Engineer: The target is the GTPase HflX from Stieleria varia: MKVSESDVAGTRCIIAGLVSAKDKDAPQHIDEVEAMLTRLGATVVGRVVQRRGVSSAKKPGGVTKMNAPLRAATIIGAGKVDELAAMASDRQADTVIFVNPLKTSQESRLKEITGCRVLSLG

The starting antibody Fv, numbered sequentially along each chain, is: VH: QVQLVQSGAEVVKPGASVKVSCKASGYNIKNYNLHWVRQAPGQGLEWIGSIYPKEGTINYAQKFQGRATLTVDTSISTAYMELSRLRSDDTAVYYCTRGGGYPRQNFQVWGKGTTVTVSS VL: DIVMTQTPLSLSVTPGQPASISCKSSQSLVSELGTNFLSWYLQKPGQSPQSLIYKASKRASGVPDRFSGSGSGTDFTLKISRVEAEDVGVYYCGQTYKPPHTFGSGTKVEIK

In silico complex, binder last:
């Protein structure tokens, strides 16, 4: 999903989502997302990014498989969702920028838990 | 510091209109649902409606539909509630209150209220 | 419209003693996803309301832990474990499950 200045200018955002522990580009990607949001006029007030552990079983597409949701309802685990909600409250976030694709049901759950608007970059 | 600063007290005649302002500071008024709630003397709280400027969503309680008008001027971070065809039972303190980016979020921050007195 | 019924309407409490306030809704306030959209507010004398509890049991920022909320669906309770002088005022429950958002009639808490 493409994010425009009109979507995020003047917002207080948390970057959230799930990344594979074996994806060596994930830290750089999150930094680039933050820089882009900042350039568009957002204030990034935190990150809640869960690293999914990797299996020693290495099949073609292993990194892709390790990016699969930990939970159908929220993509990230229950503990991380609670952390996200607490951070949103504590830091006056109005928007969560989620780095993974979200189904409508997942978006709704995240909105309810966080009290925020939710946008997906996936 | 998040604050909602409301306009001063109003005395108006039955049949007239009143427009109450609510200036937001410490956050971007466009990104949160803003609600209006009134309290008649000695009474409880009554929800009037809400506005979410980011998406252009406005809701009114049925009792106020057609009489209340909610607007926001984001350039000056100010919300307005206009109530027309005033009656004596519209005498109340009118509050603006901020919810969240999600419509079901509770009323987190409250203005100090604007007293509107409808008097013949 | 969801009717919110609070009991008692008033409560006189000796300082340091517990207080309990009931709120019942005419419809369930729990979403399909398990969230209860029931909140508690305190209006101290001469002040606007302030948020105490949201989602039935979560304390708003800065609210002391002597305040706790419980309940689900249609039956909710606010408890104050030890009432202090600063807790005097009118307590309201309110629902944001669906518009029009509605409140209980209030419970006035006084110190004996």
């Amino acid at each position: 999903m493409k994010v425009s200045e009109s979507d995020v200018a003047g917002t207080r955002c948390i970057i959230a989502g799930l990344v594979s522990a074996k994806d060596k580009d994930a830290p750089q990607h999150i930094d680039e997302v933050e820089a882009m949001l900042t350039r568009l006029g957002a204030t990034v007030v935190g990150r809640v990014v869960q690293r999914r552990g990797v299996s020693s079983a290495k099949k073609p597409g292993g990194v892709t498989k390790m990016n699969a949701p930990l939970r159908a309802a929220t993509i990230i685990g229950a503990g991380k969702v609670d952390e996200l909600a607490a951070m949103a409250s504590d830091r006056q976030a109005d928007t969560v920028i989620f780095v993974n694709p979200l189904k409508t049901s997942q978006e709704s759950r995240l909105k309810e838990i966080t009290g925020c608007r939710v946008l997906s970059l996936g | 510091q998040v604050q909602l600063v409301q306009s001063g007290a109003e005395v108006v005649k039955p049949g007239a209109s009143v427009k109450v302002s609510c200036k937001a500071s410490g956050y971007n008024i466009k990104n949160y649902n803003l609600h209006w709630v009134r309290q008649a003397p000695g009474q409880g709280l009554e929800w009037i409606g809400s506005i979410y400027p980011k998406e252009g969503t406005i809701n009114y309680a049925q009792k106020f539909q057609g009489r209340a008008t909610l607007t926001v001027d984001t350039s000056i971070s100010t919300a307005y509630m206009e109530l027309s065809r005033l009656r004596s039972d519209d005498t109340a303190v009118y509050y603006c209150t901020r919810g969240g980016g999600y419509p079901r979020q509770n009323f987190q921050v409250w203005g100090k209220g604007t007293t509107v007195t409808v008097s013949s | 419209d969801i009717v919110m019924t609070q009991t008692p309407l008033s409560l006189s409490v000796t300082p340091g003693q517990p207080a309990s306030i009931s709120c019942k809704s005419s419809q369930s306030l729990v979403s399909e996803l398990g969230t209860n959209f029931l909140s508690w507010y305190l209006q101290k004398p001469g002040q606007s309301p302030q948020s105490l509890i949201y989602k039935a049991s979560k304390r708003a920022s800065g609210v002391p832990d002597r305040f706790s909320g419980s309940g689900s669906g249609t039956d909710f309770t606010l408890k104050i474990s030890r009432v202090e002088a600063e807790d005097v005022g009118v307590y309201y429950c309110g629902q944001t499950y669906k518009p029009p958002h509605t409140f209980g009639s209030g419970t006035k808490v006084e110190i004996k």

Analyst: All structures and outcomes here are computed predictions, with no laboratory measurement behind them.

Engineer: What do heavy-chain Gly101 to Ser and Tyr102 to Phe do?

Analyst: They are predicted to impair binding. Both original CDR-H3 residues form backbone hydrogen bonds with target Gly115, and Tyr102 also hydrogen-bonds to target Glu112. The mutant has no reliable pose. Losing tyrosine's hydroxyl or glycine's flexibility could be responsible.

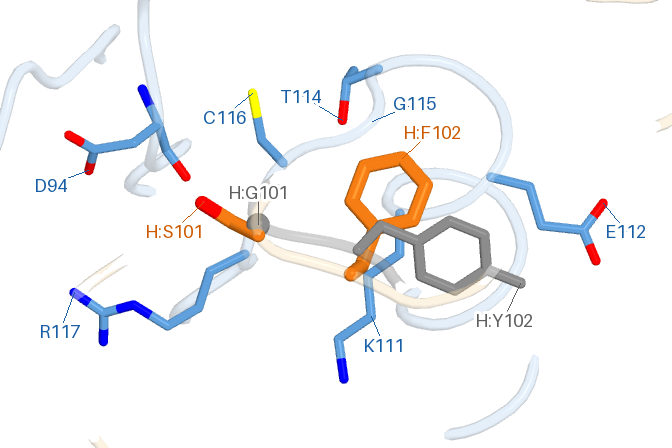
Heavy-chain Gly101 to Ser and Tyr102 to Phe, overlaid on the earlier pose near target Glu112 and Gly115, with old side chains gray, new ones orange and target residues blue. Throughout, dashed lines are the polar contacts of just the one model drawn; the text follows the consensus of the predictions, so the two can differ.

Engineer: And heavy-chain Lys54 to Arg with Thr57 to Glu?

Analyst: This pair is predicted to improve binding and becomes the running best. In CDR-H2, Arg54 keeps lysine's hydrogen bonds to the backbone of target Ser6 and Asp7 and adds Ala9, plausibly because its broader tip offers more donors. Position 57 makes no lasting contact either way. Heavy-chain Tyr32 and Arg98 lose their bonds to target Gln92.

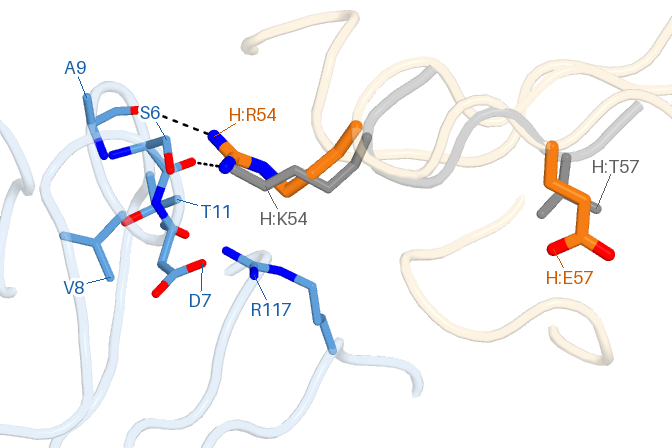
Heavy-chain Lys54 to Arg and Thr57 to Glu, with target Ser6, Asp7, Ala9 and Arg117.

Engineer: What about heavy-chain Tyr32 to Asn with Gly101 to Ser?

Analyst: They are predicted to be very harmful. Tyr32, in CDR-H1, rests against target Asp94, which the smaller asparagine may cover poorly. Ser101 again appears in a mutant that cannot be placed reliably, though never alone.

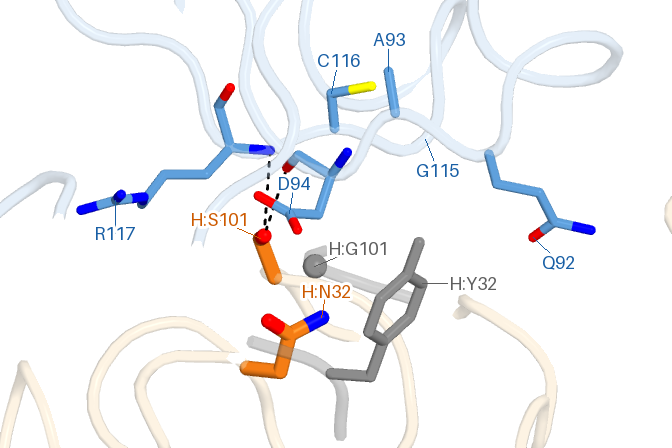
Heavy-chain Tyr32 to Asn and Gly101 to Ser, near target Asp94 and Gly115.

Engineer: Heavy-chain Arg54 to Tyr and Arg98 to His?

Analyst: Binding is predicted to be greatly impaired, and the docking is uncertain. Arg98 has no steady contact in the running best, so I suspect position 54, where tyrosine cannot copy arginine's spread of backbone bonds.

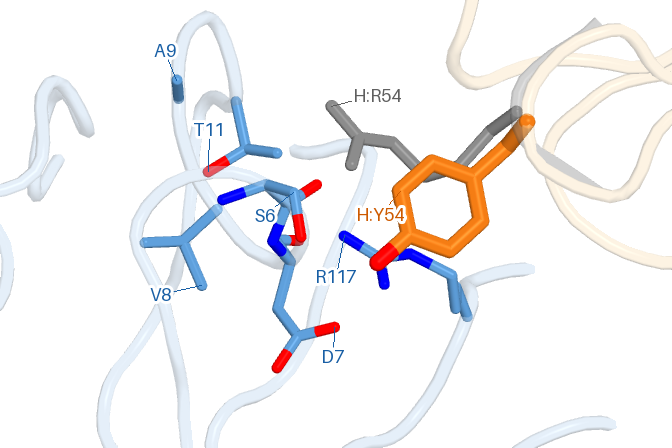
Heavy-chain Arg54 to Tyr, overlaid on the earlier pose near target Ser6, Asp7 and Ala9.

Engineer: How does heavy-chain Gly101 to Phe fare with light-chain Lys55 to Val?

Analyst: That is predicted to impair binding severely, leaving no dependable pose. A ring may crowd the close backbone approach to target Gly115. In CDR-L2, valine cannot replace lysine's hydrogen bonds to the backbone of target Glu112 and Ile113.

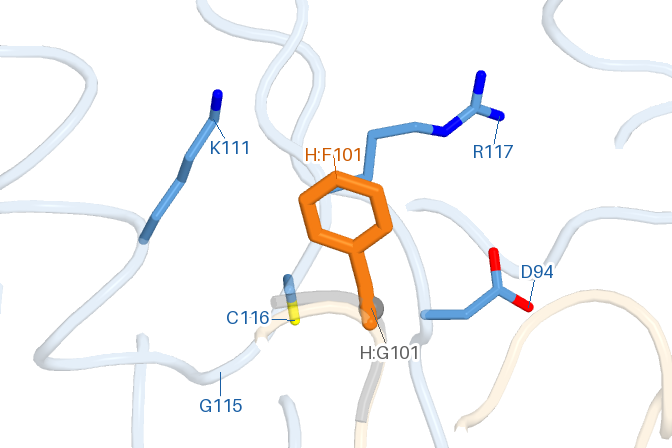
Heavy-chain Gly101 to Phe, near target Asp94, Gly115 and Cys116.

Engineer: Take heavy-chain Asn31 to Thr and Tyr52 to Gly.

Analyst: These are predicted to be strongly harmful. Asn31 hydrogen-bonds to target Asp94 and the Gly10 backbone, which the shorter threonine may not bridge. Tyr52 only grazes target Arg117, but glycine could loosen its loop. The mutant's placement is unresolved.

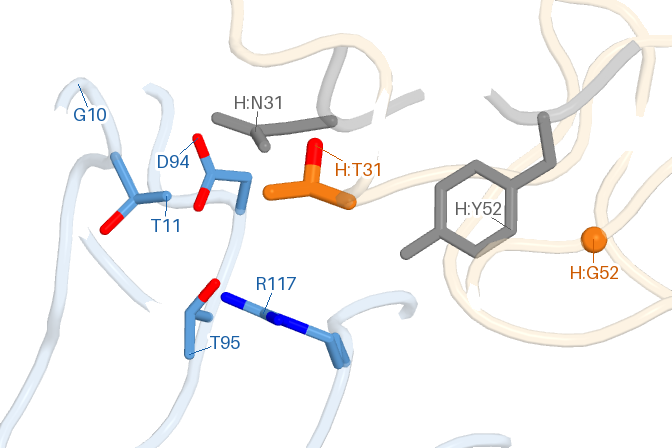
Heavy-chain Asn31 to Thr and Tyr52 to Gly, with target Gly10, Asp94 and Arg117.

Engineer: And heavy-chain Tyr52 to Phe with Glu55 to Tyr?

Analyst: They are predicted to impair binding sharply, with no trustworthy pose. Both original residues merely brush target Arg117, so contacts explain little. Glu55 might offset the positive charge nearby.

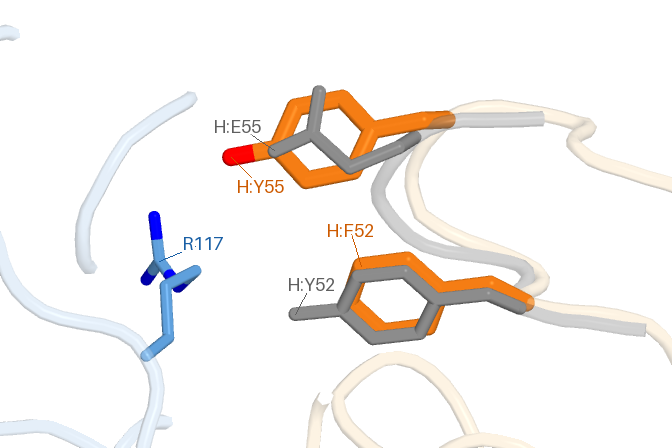
Heavy-chain Tyr52 to Phe and Glu55 to Tyr, overlaid on the earlier pose near target Arg117.

Engineer: What happens with heavy-chain Asn28 to Leu and Tyr102 to Trp?

Analyst: The pair is predicted to be very harmful, and no clear complex emerges. Leucine's side chain cannot reproduce Asn28's hydrogen bond to the target Gly10 backbone. Tryptophan may be too large for Tyr102's seat against target Lys111, Glu112 and Gly115.

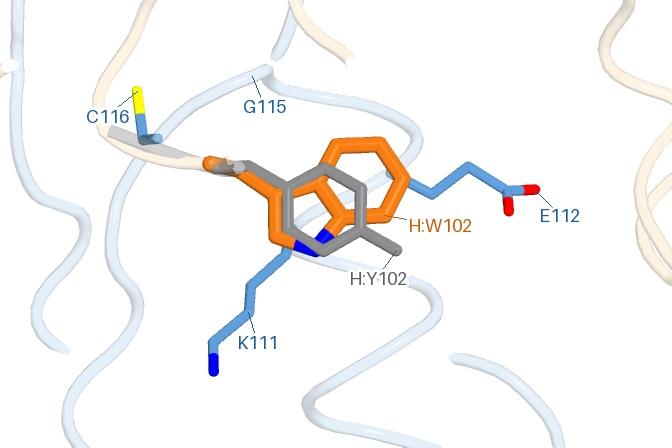
Heavy-chain Tyr102 to Trp, with target Lys111, Glu112 and Gly115.

Engineer: Heavy-chain Asn31 and Tyr102, both to His?

Analyst: Again binding is predicted to be heavily impaired, with the pose in doubt. Histidine could misalign Asn31's hydrogen bonds, and it offers less packing surface than Tyr102.

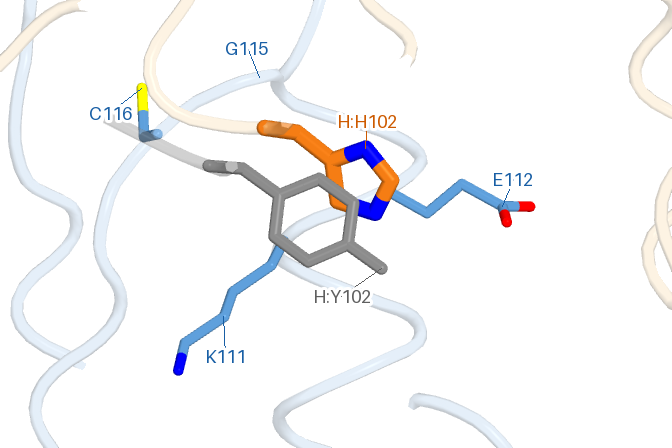
Heavy-chain Tyr102 to His, with target Lys111, Glu112 and Gly115.

Engineer: What of heavy-chain Arg98 to Trp and light-chain Phe37 to Val?

Analyst: Together they are predicted to be highly harmful. Phe37, in CDR-L1, lies against target Glu112, which valine may not reach. Tryptophan might distort the base of CDR-H3. Without a credible pose, both explanations are tentative.

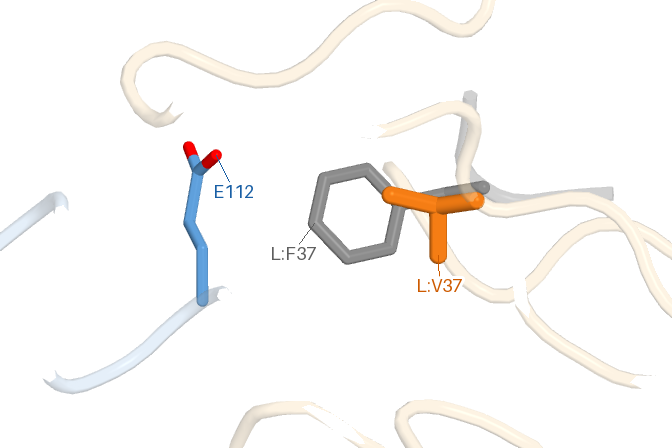
Light-chain Phe37 to Val, overlaid on the earlier pose near target Glu112.

Engineer: How about heavy-chain Gly101 to Ala with light-chain Leu33 to Tyr?

Analyst: This mutant is predicted to improve binding and is the new running best. Ala101 trades the backbone bond to target Gly115 for packing against Asp94 and Cys116, suggesting room for a methyl group. Tyr33 keeps leucine's contacts with the target helix at Ser108, Arg109 and Glu112. Heavy-chain Gln105 now nestles against target Gly115, and light-chain Thr35 against Glu112. Neither mutation can claim sole credit.

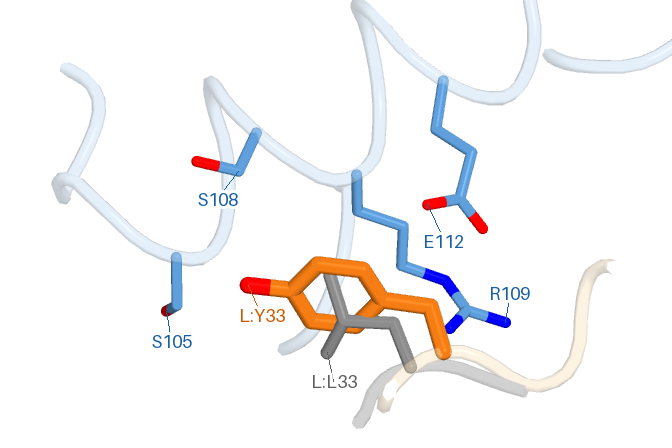
Light-chain Leu33 to Tyr, with target Ser108, Arg109 and Glu112.

Engineer: And heavy-chain Arg54 to Lys with light-chain Ser31 to Asp?

Analyst: They are predicted to impair binding greatly, and the pose becomes unreliable. Ser31 hydrogen-bonds to target Glu112, which would probably repel aspartate. Lysine held the backbone bonds at position 54 in the starting design, so aspartate is the likelier cause.

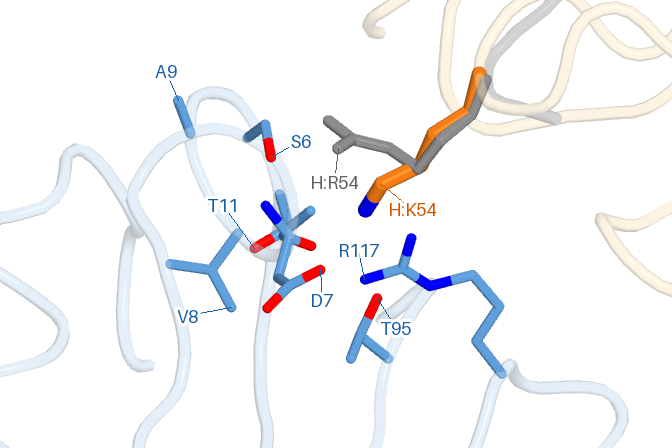
Heavy-chain Arg54 to Lys, overlaid on the earlier pose near target Ser6, Asp7 and Ala9.

Engineer: Heavy-chain Arg54 to Val and Gln105 to Leu?

Analyst: These are predicted to be very harmful. Leu105 still touches target Gly115, and Val54 still meets Arg117, but the bonds to target Ser6, Asp7 and Ala9 vanish. Heavy-chain Asn28 and Asn31 release target Gly10, and Asn31 bonds to Arg117 instead of Asp94. Arg54 seems to anchor this whole edge.

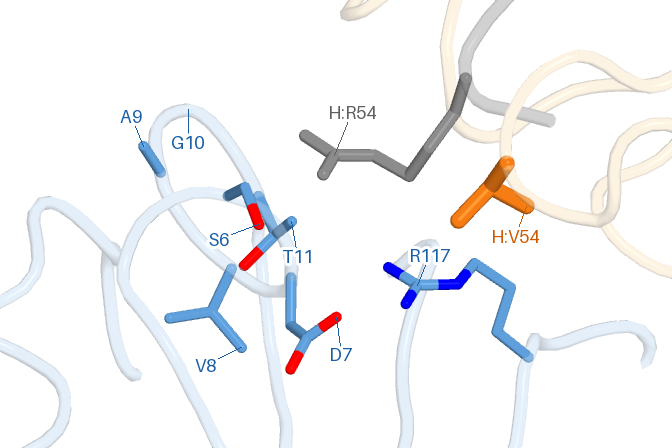
Heavy-chain Arg54 to Val, with target Ser6, Asp7, Ala9 and Arg117.

Engineer: What do heavy-chain Tyr32 to Phe and light-chain Lys55 to Arg give?

Analyst: The pair is predicted to be helpful and becomes the running best. Phe32 still covers target Asp94, so the hydroxyl looks dispensable. Arg55 leans on target Ile113 in place of lysine's backbone bonds. In the heavy chain, Val2 and Arg98 pick up target Gln92, and Ala101 bonds to the Gly115 backbone, while Arg54 lets go of Ala9. The gain may come from this wider resettling.

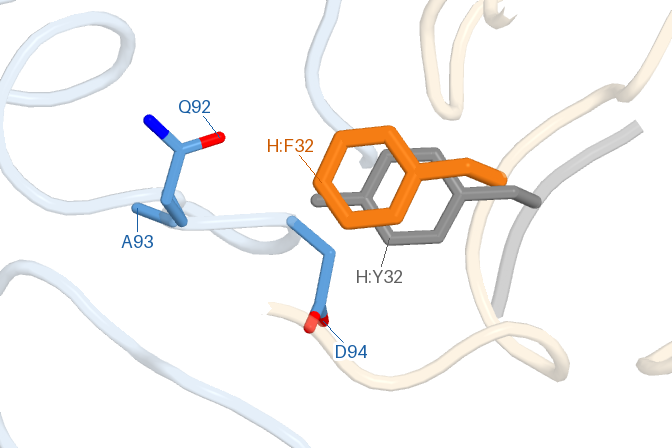
Heavy-chain Tyr32 to Phe, with target Gln92, Ala93 and Asp94.

Engineer: And heavy-chain Arg54 to Tyr with light-chain Phe37 to Tyr?

Analyst: Binding is predicted to be severely impaired. Tyr37 adds a hydrogen bond to target Glu112, and other contacts form nearby. However, Tyr54 retains only packing on target Arg117, and heavy-chain Asn28 and Asn31 again lose Gly10. Those losses apparently outweigh the gains.

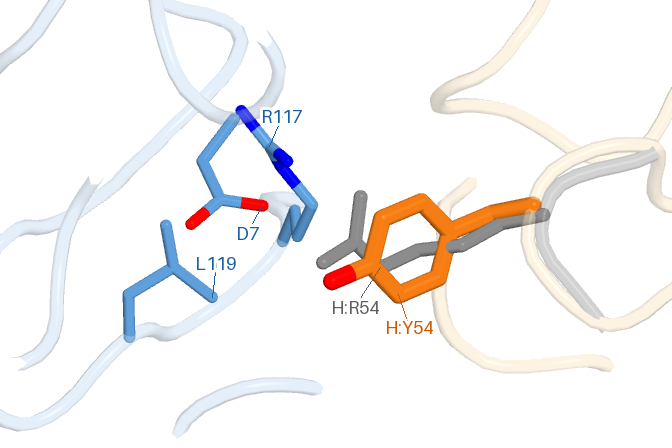
Heavy-chain Arg54 to Tyr, with the old binder overlaid on the new pose near target Asp7 and Arg117.

Engineer: What about heavy-chain Arg54 to Tyr with Ala101 to Gly?

Analyst: That is predicted to be very harmful. Tyr54 hydrogen-bonds to target Arg117 but abandons Ser6 and Asp7. Gly101 keeps the bond to target Gly115 while losing the packing on Asp94 and Cys116. Removing the like-charge pairing of Arg54 and Arg117 does not appear to compensate.

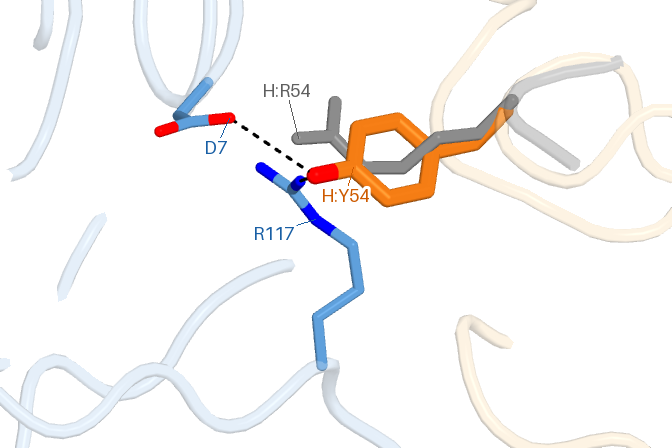
Heavy-chain Arg54 to Tyr, with the old binder overlaid on the new pose near target Asp7 and Arg117.

Engineer: Which design is best overall?

Analyst: The one carrying heavy-chain Phe32, Arg54, Glu57 and Ala101 with light-chain Tyr33 and Arg55. It is predicted to bind far better than the start, with a confidently modelled interface: VH: QVQLVQSGAEVVKPGASVKVSCKASGYNIKNFNLHWVRQAPGQGLEWIGSIYPREGEINYAQKFQGRATLTVDTSISTAYMELSRLRSDDTAVYYCTRGGAYPRQNFQVWGKGTTVTVSS VL: DIVMTQTPLSLSVTPGQPASISCKSSQSLVSEYGTNFLSWYLQKPGQSPQSLIYRASKRASGVPDRFSGSGSGTDFTLKISRVEAEDVGVYYCGQTYKPPHTFGSGTKVEIK

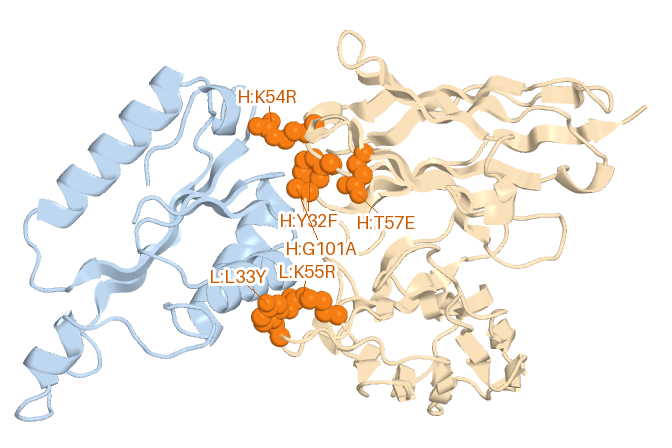
The final complex, with the target pale blue, the binder pale orange and side chains that differ from the start as orange spheres.

Engineer: So what does this target want?

Analyst: The mutations come in pairs, so individual preferences are inferred. In the heavy chain, the predictions favor a long hydrogen-bond donor at 54, preferably arginine, for the backbone of target Ser6 and Asp7. They favor asparagines at 28 and 31 for target Gly10, an aromatic ring at 32 against Asp94, and a small alanine at 101 beside Tyr102 to meet Gly115.

In the light chain, they favor surrounding target Glu112 with hydroxyls at 31 and 35 and rings at 33 and 37, with a long basic residue at 55 beside Ile113.

They argue against tyrosine or valine at heavy-chain 54, serine or bulk at 101, replacing Tyr102, and an acid facing target Glu112. Even lightly contacting heavy-chain Tyr52 and Glu55 deserve caution.